The surface this nanobody covers on RuvA, the Holliday junction branch migration subunit from Rhodospirillum centenum, is mostly helical, with an acid-rich stretch beside a patch of nonpolar side chains. All the structures and effects here come from a structural model, so they are plausible but unmeasured predictions.

Target sequence: MIAKLTGLLDSTGLDWAIVDVGGVGYLVSASARTLRRLAAPGEAVSLLTEMWVSEDNIQLFGFADTEERDWFRLLTTVQGVGARVALNLLSALSPAELTNSIAAQDRTALCQADGVGPKLAARILNELKEKVASFGAPAPAAATAGKGGAAPAGPAGAVADAVSALVNLGYRRVEAFTAVNAVAQRLGPEAGVSDLIRAGLKELSP

Starting nanobody: QVQLVESGGGLVQVGGSLRLSCVVSGSIFFGASVGWYRQAPGKRREMVADITILGETNYAGSVKGRFTISRDNAKKTSYLQMNNVKPEDTGVYYCRLRNDSEYWGQGTQVTVSS

The predicted pose of the binder on its target:
């Protein structure tokens, strides 16, 4: 299993790079974000890798850091998301943007990636929401991961409603979600939908 | 603004146990990796443990089998359980959060005494 390549950058293309390691050129597929971070040909490069093997093919995928590799692994667990779609998602959205999109359930953000239509975007958001919630294991003492929560009610429902209202006013869902959650933390669990909308608009306006 | 606040440090006897906590505010925690680092006086800050967004853990050889890192995404908190502590574990322990950017806490002092 090839997990890391350290060597000299030989060449790059739109979605690939060749890393020269002791005279052996390794072709890796990578996100546009990762490729833009690479130095000039002939200079040192280090990439984390994932290797996929089939009857007909051996593919290496390259990543700038563990966070990007872990997002690739997470994304490819979703039905309908292969390596190419996962790299397209990582090209269009940073790890923070992916995190925010899942938290906000922002289909439009995911649709920026080539190969991701509304149906696949919805599947990605739904499946990853549950997986991310299970990583929120209780303290351990704690270790046992629960499944993600059911559909929210009460304060979480007020947040969802306020986010939807801001989206209807023309804000991107991620921006609306971020603003409403910041406001909800400040106003406390007693804040109503109207209060969240008003203060959220103030948060979004300079 | 992202803030990381470590707590739980203090004096502990050799062979004892201590649990450090790192509470994160102002960011979405679950999409970031968390690390614990330590620095003894006059030495470089060194990695002790980290935990990925997938919950995979990695440890420095000097603490493996004695320390356990964990995370609670609901509380936006990482824990470092320190068991069977040794004098060389003395130092300031820092929490690190990383996604697109890297964030550090101010640190908490751990002192191991005989």
């Amino acid at each position: 299993m090839i997990a890391k390549l350290t060597g000299l950058l030989d060449s790059t293309g739109l979605d690939w790079a060749i890393v020269d390691v002791g005279g052996v050129g390794y072709l890796v597929s990578a996100s546009a974000r990762t490729l833009r971070r690479l130095a000039a040909p002939g200079e040192a490069v280090s990439l984390l890798t994932e290797m996929w093997v089939s009857e007909d093919n051996i593919q290496l995928f390259g990543f700038a850091d563990t966070e990007e590799r872990d997002w690739f692994r997470l994304l490819t667990t979703v039905q309908g998301v292969g390596a190419r779609v996962a790299l397209n998602l990582l090209s269009a959205l940073s790890p923070a943007e992916l995190t925010n999109s899942i938290a906000a359930q922002d289909r439009t953000a995911l649709c920026q990636a080539d190969g991701v239509g509304p149906k696949l975007a919805a599947r990605i958001l739904n499946e990853l929401k549950e997986k991310v919630a299970s990583f929120g294991a209780p303290a351990p003492a704690a270790a046992t991961a629960g499944k993600g929560g059911a559909a929210p009610a009460g304060p979480a429902g007020a947040v969802a409603d306020a986010v939807s209202a801001l989206v209807n006013l023309g804000y991107r869902r991620v921006e609306a979600f971020t603003a409403v959650n910041a406001v909800a933390q400040r106003l406390g669990p007693e804040a109503g939908v109207s209060d969240l909308i008003r203060a959220g608009l103030k948060e979004l306006s300079p | 603004q992202v803030q990381l606040v470590e707590s739980g440090g203090g004096l502990v006897q050799v062979g004892g146990s201590l649990r450090l906590s790192c509470v994160v505010s102002g960011s979405i925690f679950f999409g970031a990796s968390v690390g614990w680092y330590r620095q003894a006086p006059g030495k470089r800050r060194e990695m002790v443990a980290d935990i990925t967004i997938l919950g995979e853990t990695n440890y420095a050889g000097s603490v493996k089998g004695r320390f356990t890192i964990s995370r609670d995404n609901a509380k936006k908190t990482s824990y470092l359980q320190m068991n069977n502590v040794k004098p060389e574990d003395t130092g300031v322990y820092y929490c690190r959060l990383r996604n697109d950017s890297e964030y550090w806490g101010q640190g908490t002092q751990v002192t191991v005494s005989s």

Numbering runs sequentially along each chain, without an antibody scheme. Substitutions are always in the binder, and each design is compared with its parent sequence, the best one so far.

The first design is Gly31Leu in CDR1, where the glycine just grazes target Trp71 and Thr99. The model says this weakens the interface, and it finds no reliable binding arrangement. There may be too little room for a large side chain, so glycine stays.

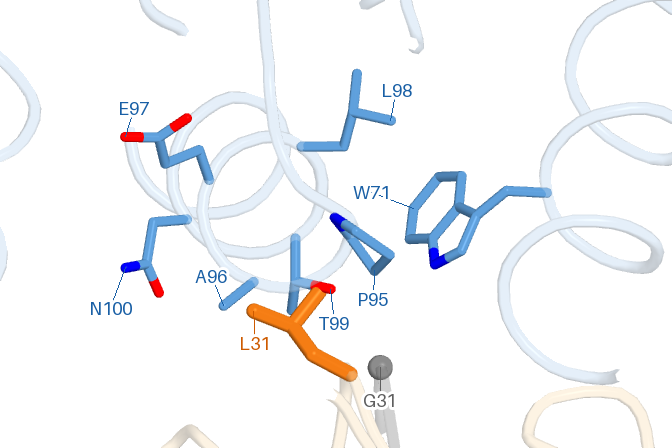
Gly31Leu laid onto the parent's pose, with the old residue gray, the new one orange, and target residues, including Trp71 and Thr99, blue. Only one of the repeated predictions is pictured each time, with dashes for its possible hydrogen bonds; the text follows the consensus of the predictions, so the two can differ.

Next come Leu54Val and Asp100Ser. The CDR2 leucine rests against target Asp70, Arg73, Leu74 and Phe135, while the CDR3 aspartate hydrogen-bonds to target Ser94 and the Ala96 backbone. With both substitutions in place, predicted binding falls. The pose becomes uncertain, perhaps because the shorter side chains cannot reach those partners, and neither is kept.

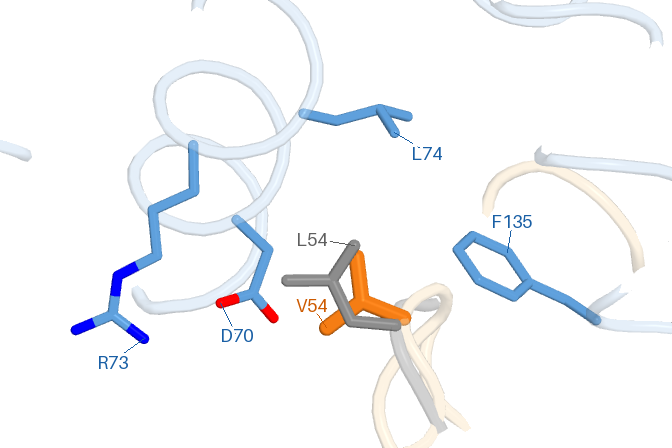
Leu54Val on the parent's pose, beside target Asp70, Arg73, Leu74 and Phe135.

Arg98Lys changes a CDR3 arginine that forms a salt bridge with target Asp65 and lies against Glu67. Introduce it and you get an improvement in predicted binding. Lysine bridges to both acids, which probably outweighs a lost contact between binder Ile28 and target Asn100. It joins the parent sequence.

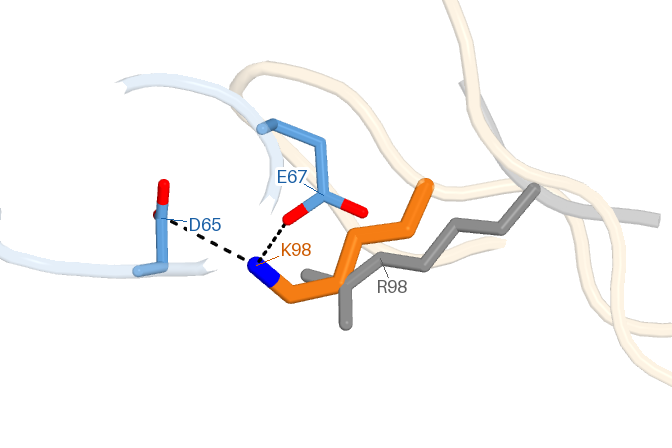
Arg98Lys with target Asp65 and Glu67.

Ile28Leu and Thr52Arg replace a CDR1 contact with target Thr99 and a faint CDR2 contact with target Asp70. The model says the pair greatly weakens the interface, leaving no dependable pose. Arginine near an acid sounds attractive, but it may be too bulky here. Both are dropped.

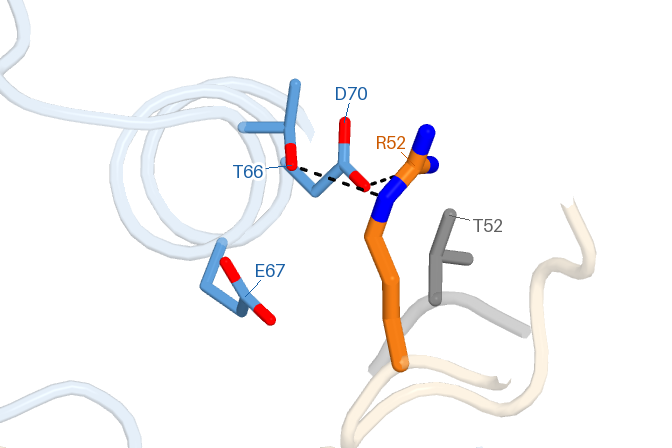
Thr52Arg with target Thr66, Glu67 and Asp70.

Ile53Thr alters the CDR2 residue lying against target Asp70 and Trp71. With threonine in place, predicted binding falls sharply, and the binder cannot be placed with confidence. A small polar side chain is probably a poor cover for the tryptophan ring. The parent sequence stands.

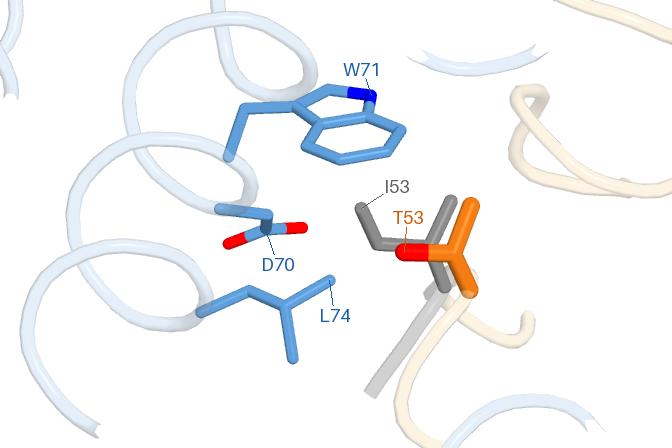
Ile53Thr on the parent's pose, near target Asp70, Trp71 and Leu74.

Gly31Tyr and Asp100Pro revisit the glycine beside target Trp71 and Thr99 and the aspartate bonded to target Ser94 and Ala96. Introduce them and you get a steep decline in predicted binding, with no convincing pose. Tyrosine may crowd the surface, and proline cannot supply the aspartate's hydrogen bonds. Neither carries forward.

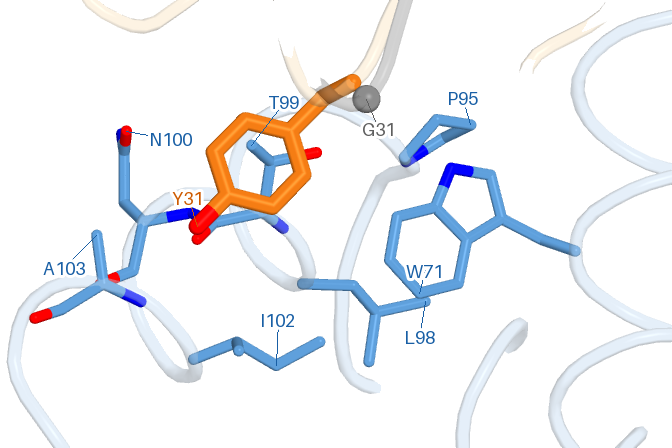
Gly31Tyr on the parent's pose, among target residues including Trp71, Thr99 and Ile102.

Lys98Arg reverts the lysine bridging target Asp65 and Glu67, while Asn99Thr changes its CDR3 neighbor, which brushes target Glu67 and Ala96. The model says the interface is about as strong as before. The binder shifts, arginine touches Glu67 without either salt bridge, and threonine grazes Ala96. These contacts don't explain the level result, and the parent sequence is retained.

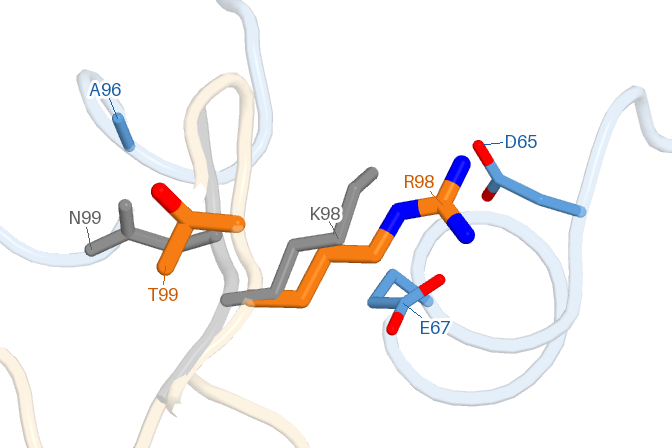
Lys98Arg and Asn99Thr near target Asp65, Glu67 and Ala96, with the parent laid onto the new pose.

Ile28Leu now comes with Ile53Met. The first isoleucine touches target Thr99, the second Asp70 and Trp71. With this pair in place, predicted binding rises. Leucine settles against target Ala96 and methionine keeps the old partners, while new hydrogen bonds link binder Ser33 to target Glu67 and binder Thr52 and Leu54 to target Asp70. The loops may seat better, though the credit can't be divided. Both substitutions are kept.

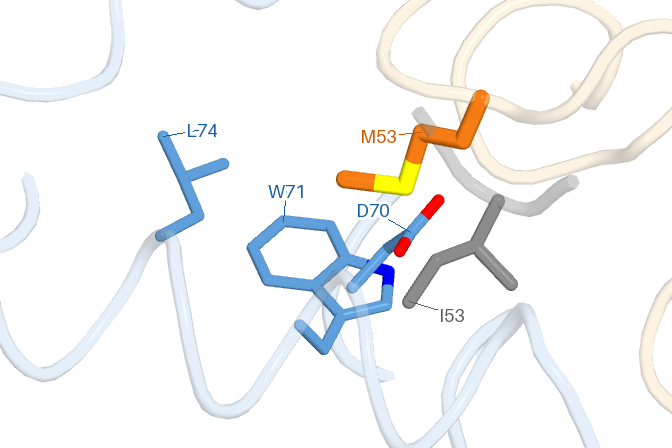
Ile53Met with target Asp70, Trp71 and Leu74.

Ser33Thr changes a CDR1 serine hydrogen-bonded to target Glu67, and Asn99Ser changes the light contact with target Glu67 and Ala96. Introduce both and the model gives better binding. Threonine keeps a hydrogen bond to Glu67, and the new serine also grazes target Pro95. Backbone hydrogen bonds to target Glu67 and Asp70 disappear, however, so the contacts offer no clear reason for the gain. This becomes the parent sequence.

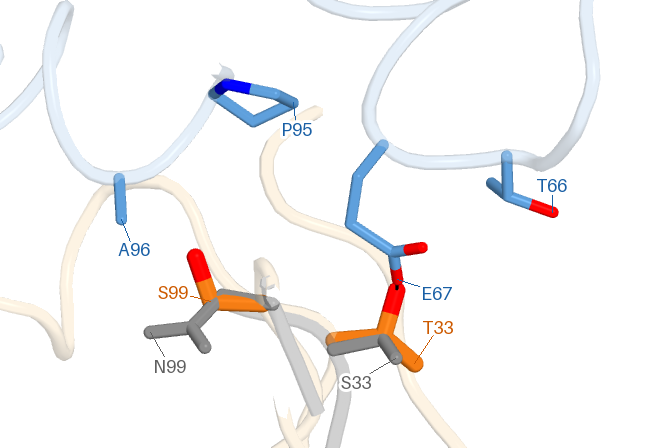
Ser33Thr and Asn99Ser with target Thr66, Glu67, Pro95 and Ala96.

Thr52Phe and Leu54Val both sit in CDR2. The threonine touches target Thr66 and hydrogen-bonds to Asp70, and the leucine leans on target Asp70 and Arg73. The model says the interface is much weaker, with no trustworthy pose. Trading a hydroxyl for a bulky ring could be responsible, as could shortening the leucine. Both are discarded.

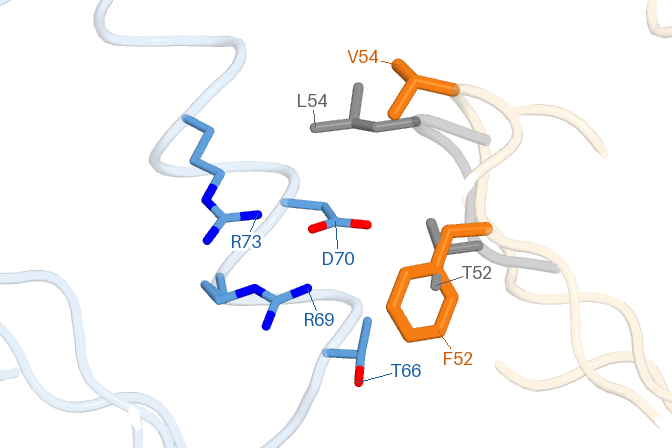
Thr52Phe and Leu54Val on the parent's pose, beside target Thr66, Arg69, Asp70 and Arg73.

Ser99Ile replaces the serine that skims target Glu67, Pro95 and Ala96. With isoleucine in place, predicted binding rises. It makes fuller contact with Pro95 and Ala96, whose nonpolar surfaces probably suit a hydrocarbon better than a hydroxyl. It is carried forward.

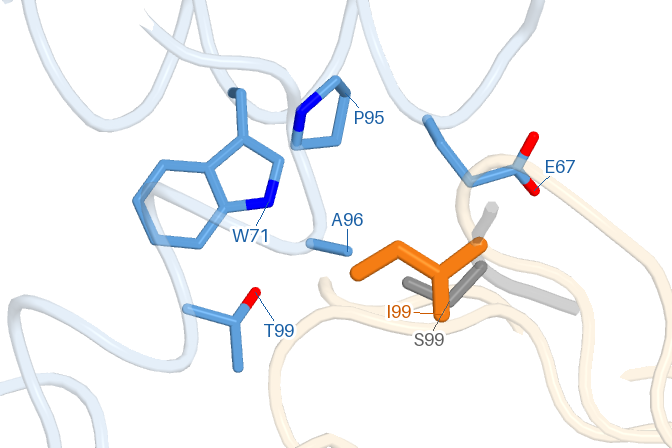
Ser99Ile among target residues including Glu67, Pro95 and Ala96.

Phe30Gln changes a CDR1 ring nestled among target Trp71, Thr99, Ile102 and Val132, while Glu56Tyr changes a CDR2 acid paired with target Arg69 and Arg73. Introduce these and you get a decline in predicted binding. Glutamine retains only Val132, and tyrosine merely brushes Arg73. Lost nonpolar packing and lost salt bridges may both contribute, so the parent sequence stays.

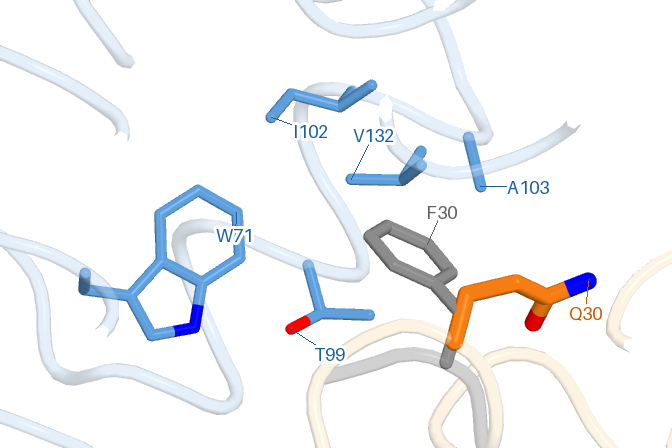
Phe30Gln with target Trp71, Thr99, Ile102, Ala103 and Val132.

Asp100Ala, on its own, removes the carboxylate from the residue bonded to target Ser94 and the Ala96 backbone. The model says this severely weakens the interface. Alanine loses both partners and only grazes target Asp65, which suggests that those hydrogen bonds anchor CDR3. The aspartate remains.

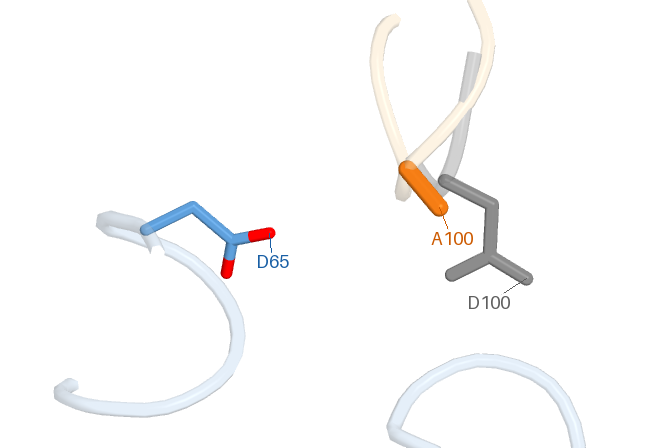
Asp100Ala near target Asp65, with the parent laid onto the new pose.

Phe30Met and Asp100Gly change that same aspartate along with the ring contacting target Trp71, Thr99, Ile102 and Val132. With both in place, predicted binding falls. Methionine preserves the ring's partners, whereas glycine only skims target Asp65 and Glu67, making the missing hydrogen bonds the likelier cause. The pair is set aside.

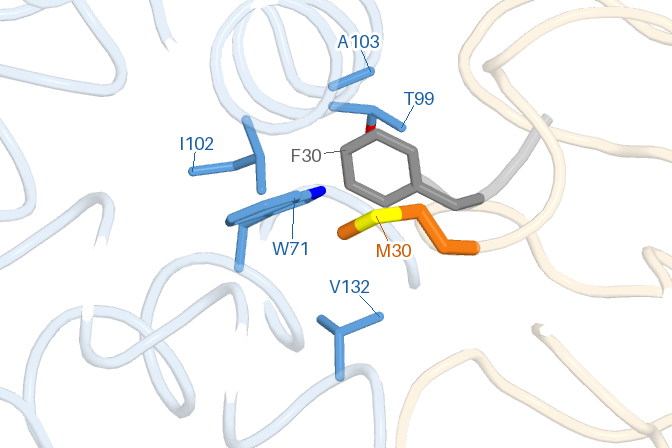
Phe30Met with target Trp71, Thr99, Ile102, Ala103 and Val132.

Leu54Gln puts an amide where leucine meets target Asp70, Arg73 and Phe135. Introduce it and predicted binding drops a long way, with no reliable pose. The phenyl ring and the arginine's carbon chain probably need a nonpolar neighbor, and leucine is retained.

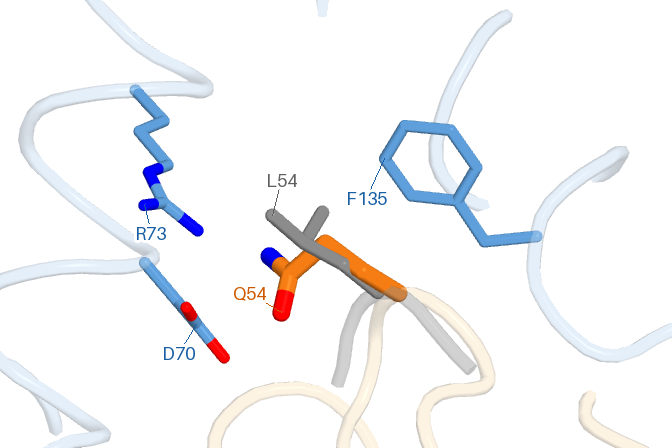
Leu54Gln on the parent's pose, beside target Asp70, Arg73 and Phe135.

Met53Pro and Leu54Phe replace neighbors that together cover target Asp70, Trp71, Arg73, Leu74 and Phe135. The model says the interface is far weaker and cannot settle on a placement. Proline may distort the loop, or the ring may not fit. Neither is adopted.

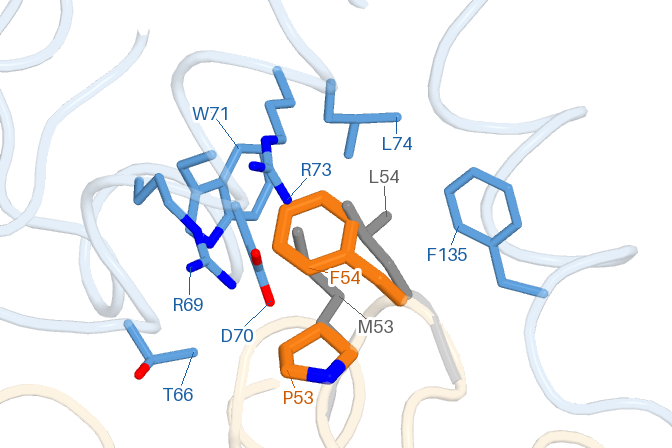
Met53Pro and Leu54Phe on the parent's pose, among target residues including Asp70, Trp71, Arg73, Leu74 and Phe135.

Leu28Ile and Met53Phe change the leucine against target Ala96 and Thr99 and the methionine against target Asp70, Trp71 and Leu74. With these in place, predicted binding falls. Phenylalanine keeps methionine's partners, but isoleucine makes only glancing contacts. Binder Phe30 also loses target Ile102, and binder Leu54 trades target Arg73 for Val174. Both loops may fit less snugly, and the parent sequence stands.

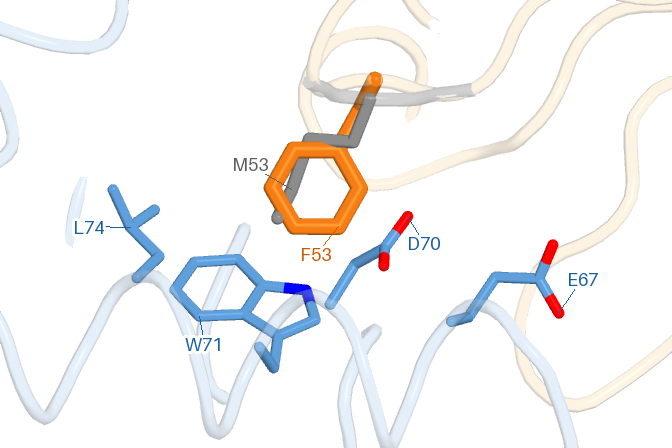
Met53Phe near target Glu67, Asp70, Trp71 and Leu74, with the parent laid onto the new pose.

Phe30Met alone replaces the ring lying among target Trp71, Thr99, Ile102 and Val132. Introduce it and you get essentially no shift in predicted binding. Methionine loses Trp71 but holds the rest, so nonpolar bulk seems sufficient here. This also points to Asp100Gly as the liability in the earlier pairing. Phenylalanine stays.

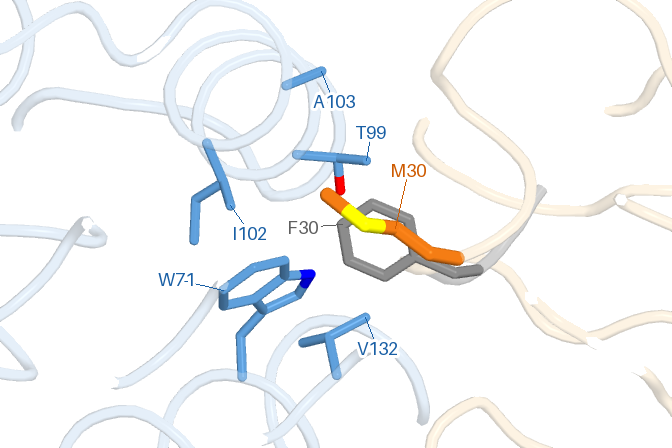
Phe30Met beside target Trp71, Thr99, Ile102, Ala103 and Val132.

The best design overall carries Ile28Leu, Ser33Thr, Ile53Met, Arg98Lys and Asn99Ile. Its interface is confidently modelled, and it is predicted to bind far better than the starting nanobody.

Its sequence: QVQLVESGGGLVQVGGSLRLSCVVSGSLFFGATVGWYRQAPGKRREMVADITMLGETNYAGSVKGRFTISRDNAKKTSYLQMNNVKPEDTGVYYCRLKIDSEYWGQGTQVTVSS

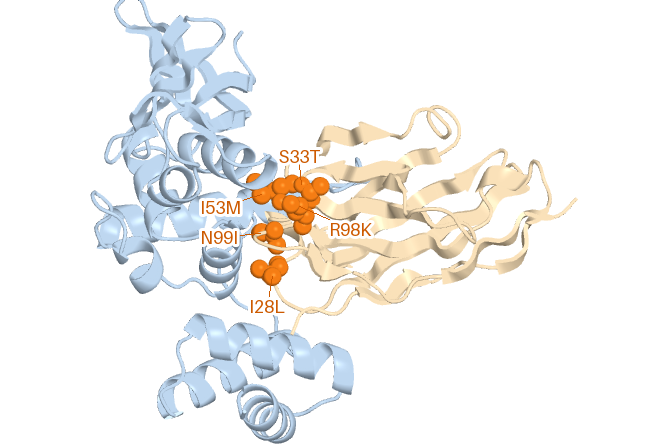
The whole final complex, with the target pale blue, the binder pale orange, and side chains that differ from the start as orange spheres.

For this target, the predictions favor nonpolar packing flanked by well-placed polar groups. On the binder, that means phenylalanine or methionine at 30, methionine at 53 (adopted together with leucine at 28), leucine at 54, and isoleucine at 99 facing target Pro95 and Ala96. The best-supported polar choices are binder Asp100, bonding to target Ser94 and the Ala96 backbone, and binder Lys98, bridging target Asp65 and Glu67. Binder Thr33 and Glu56 also find partners, in target Glu67 and the Arg69 and Arg73 pair respectively, though neither was tested alone.

The predictions argue against polar replacements at binder positions 53 and 54, large side chains at 31, and removing the aspartate at 100. Bulk at 52 also looks unfavorable, although that evidence comes only from paired substitutions.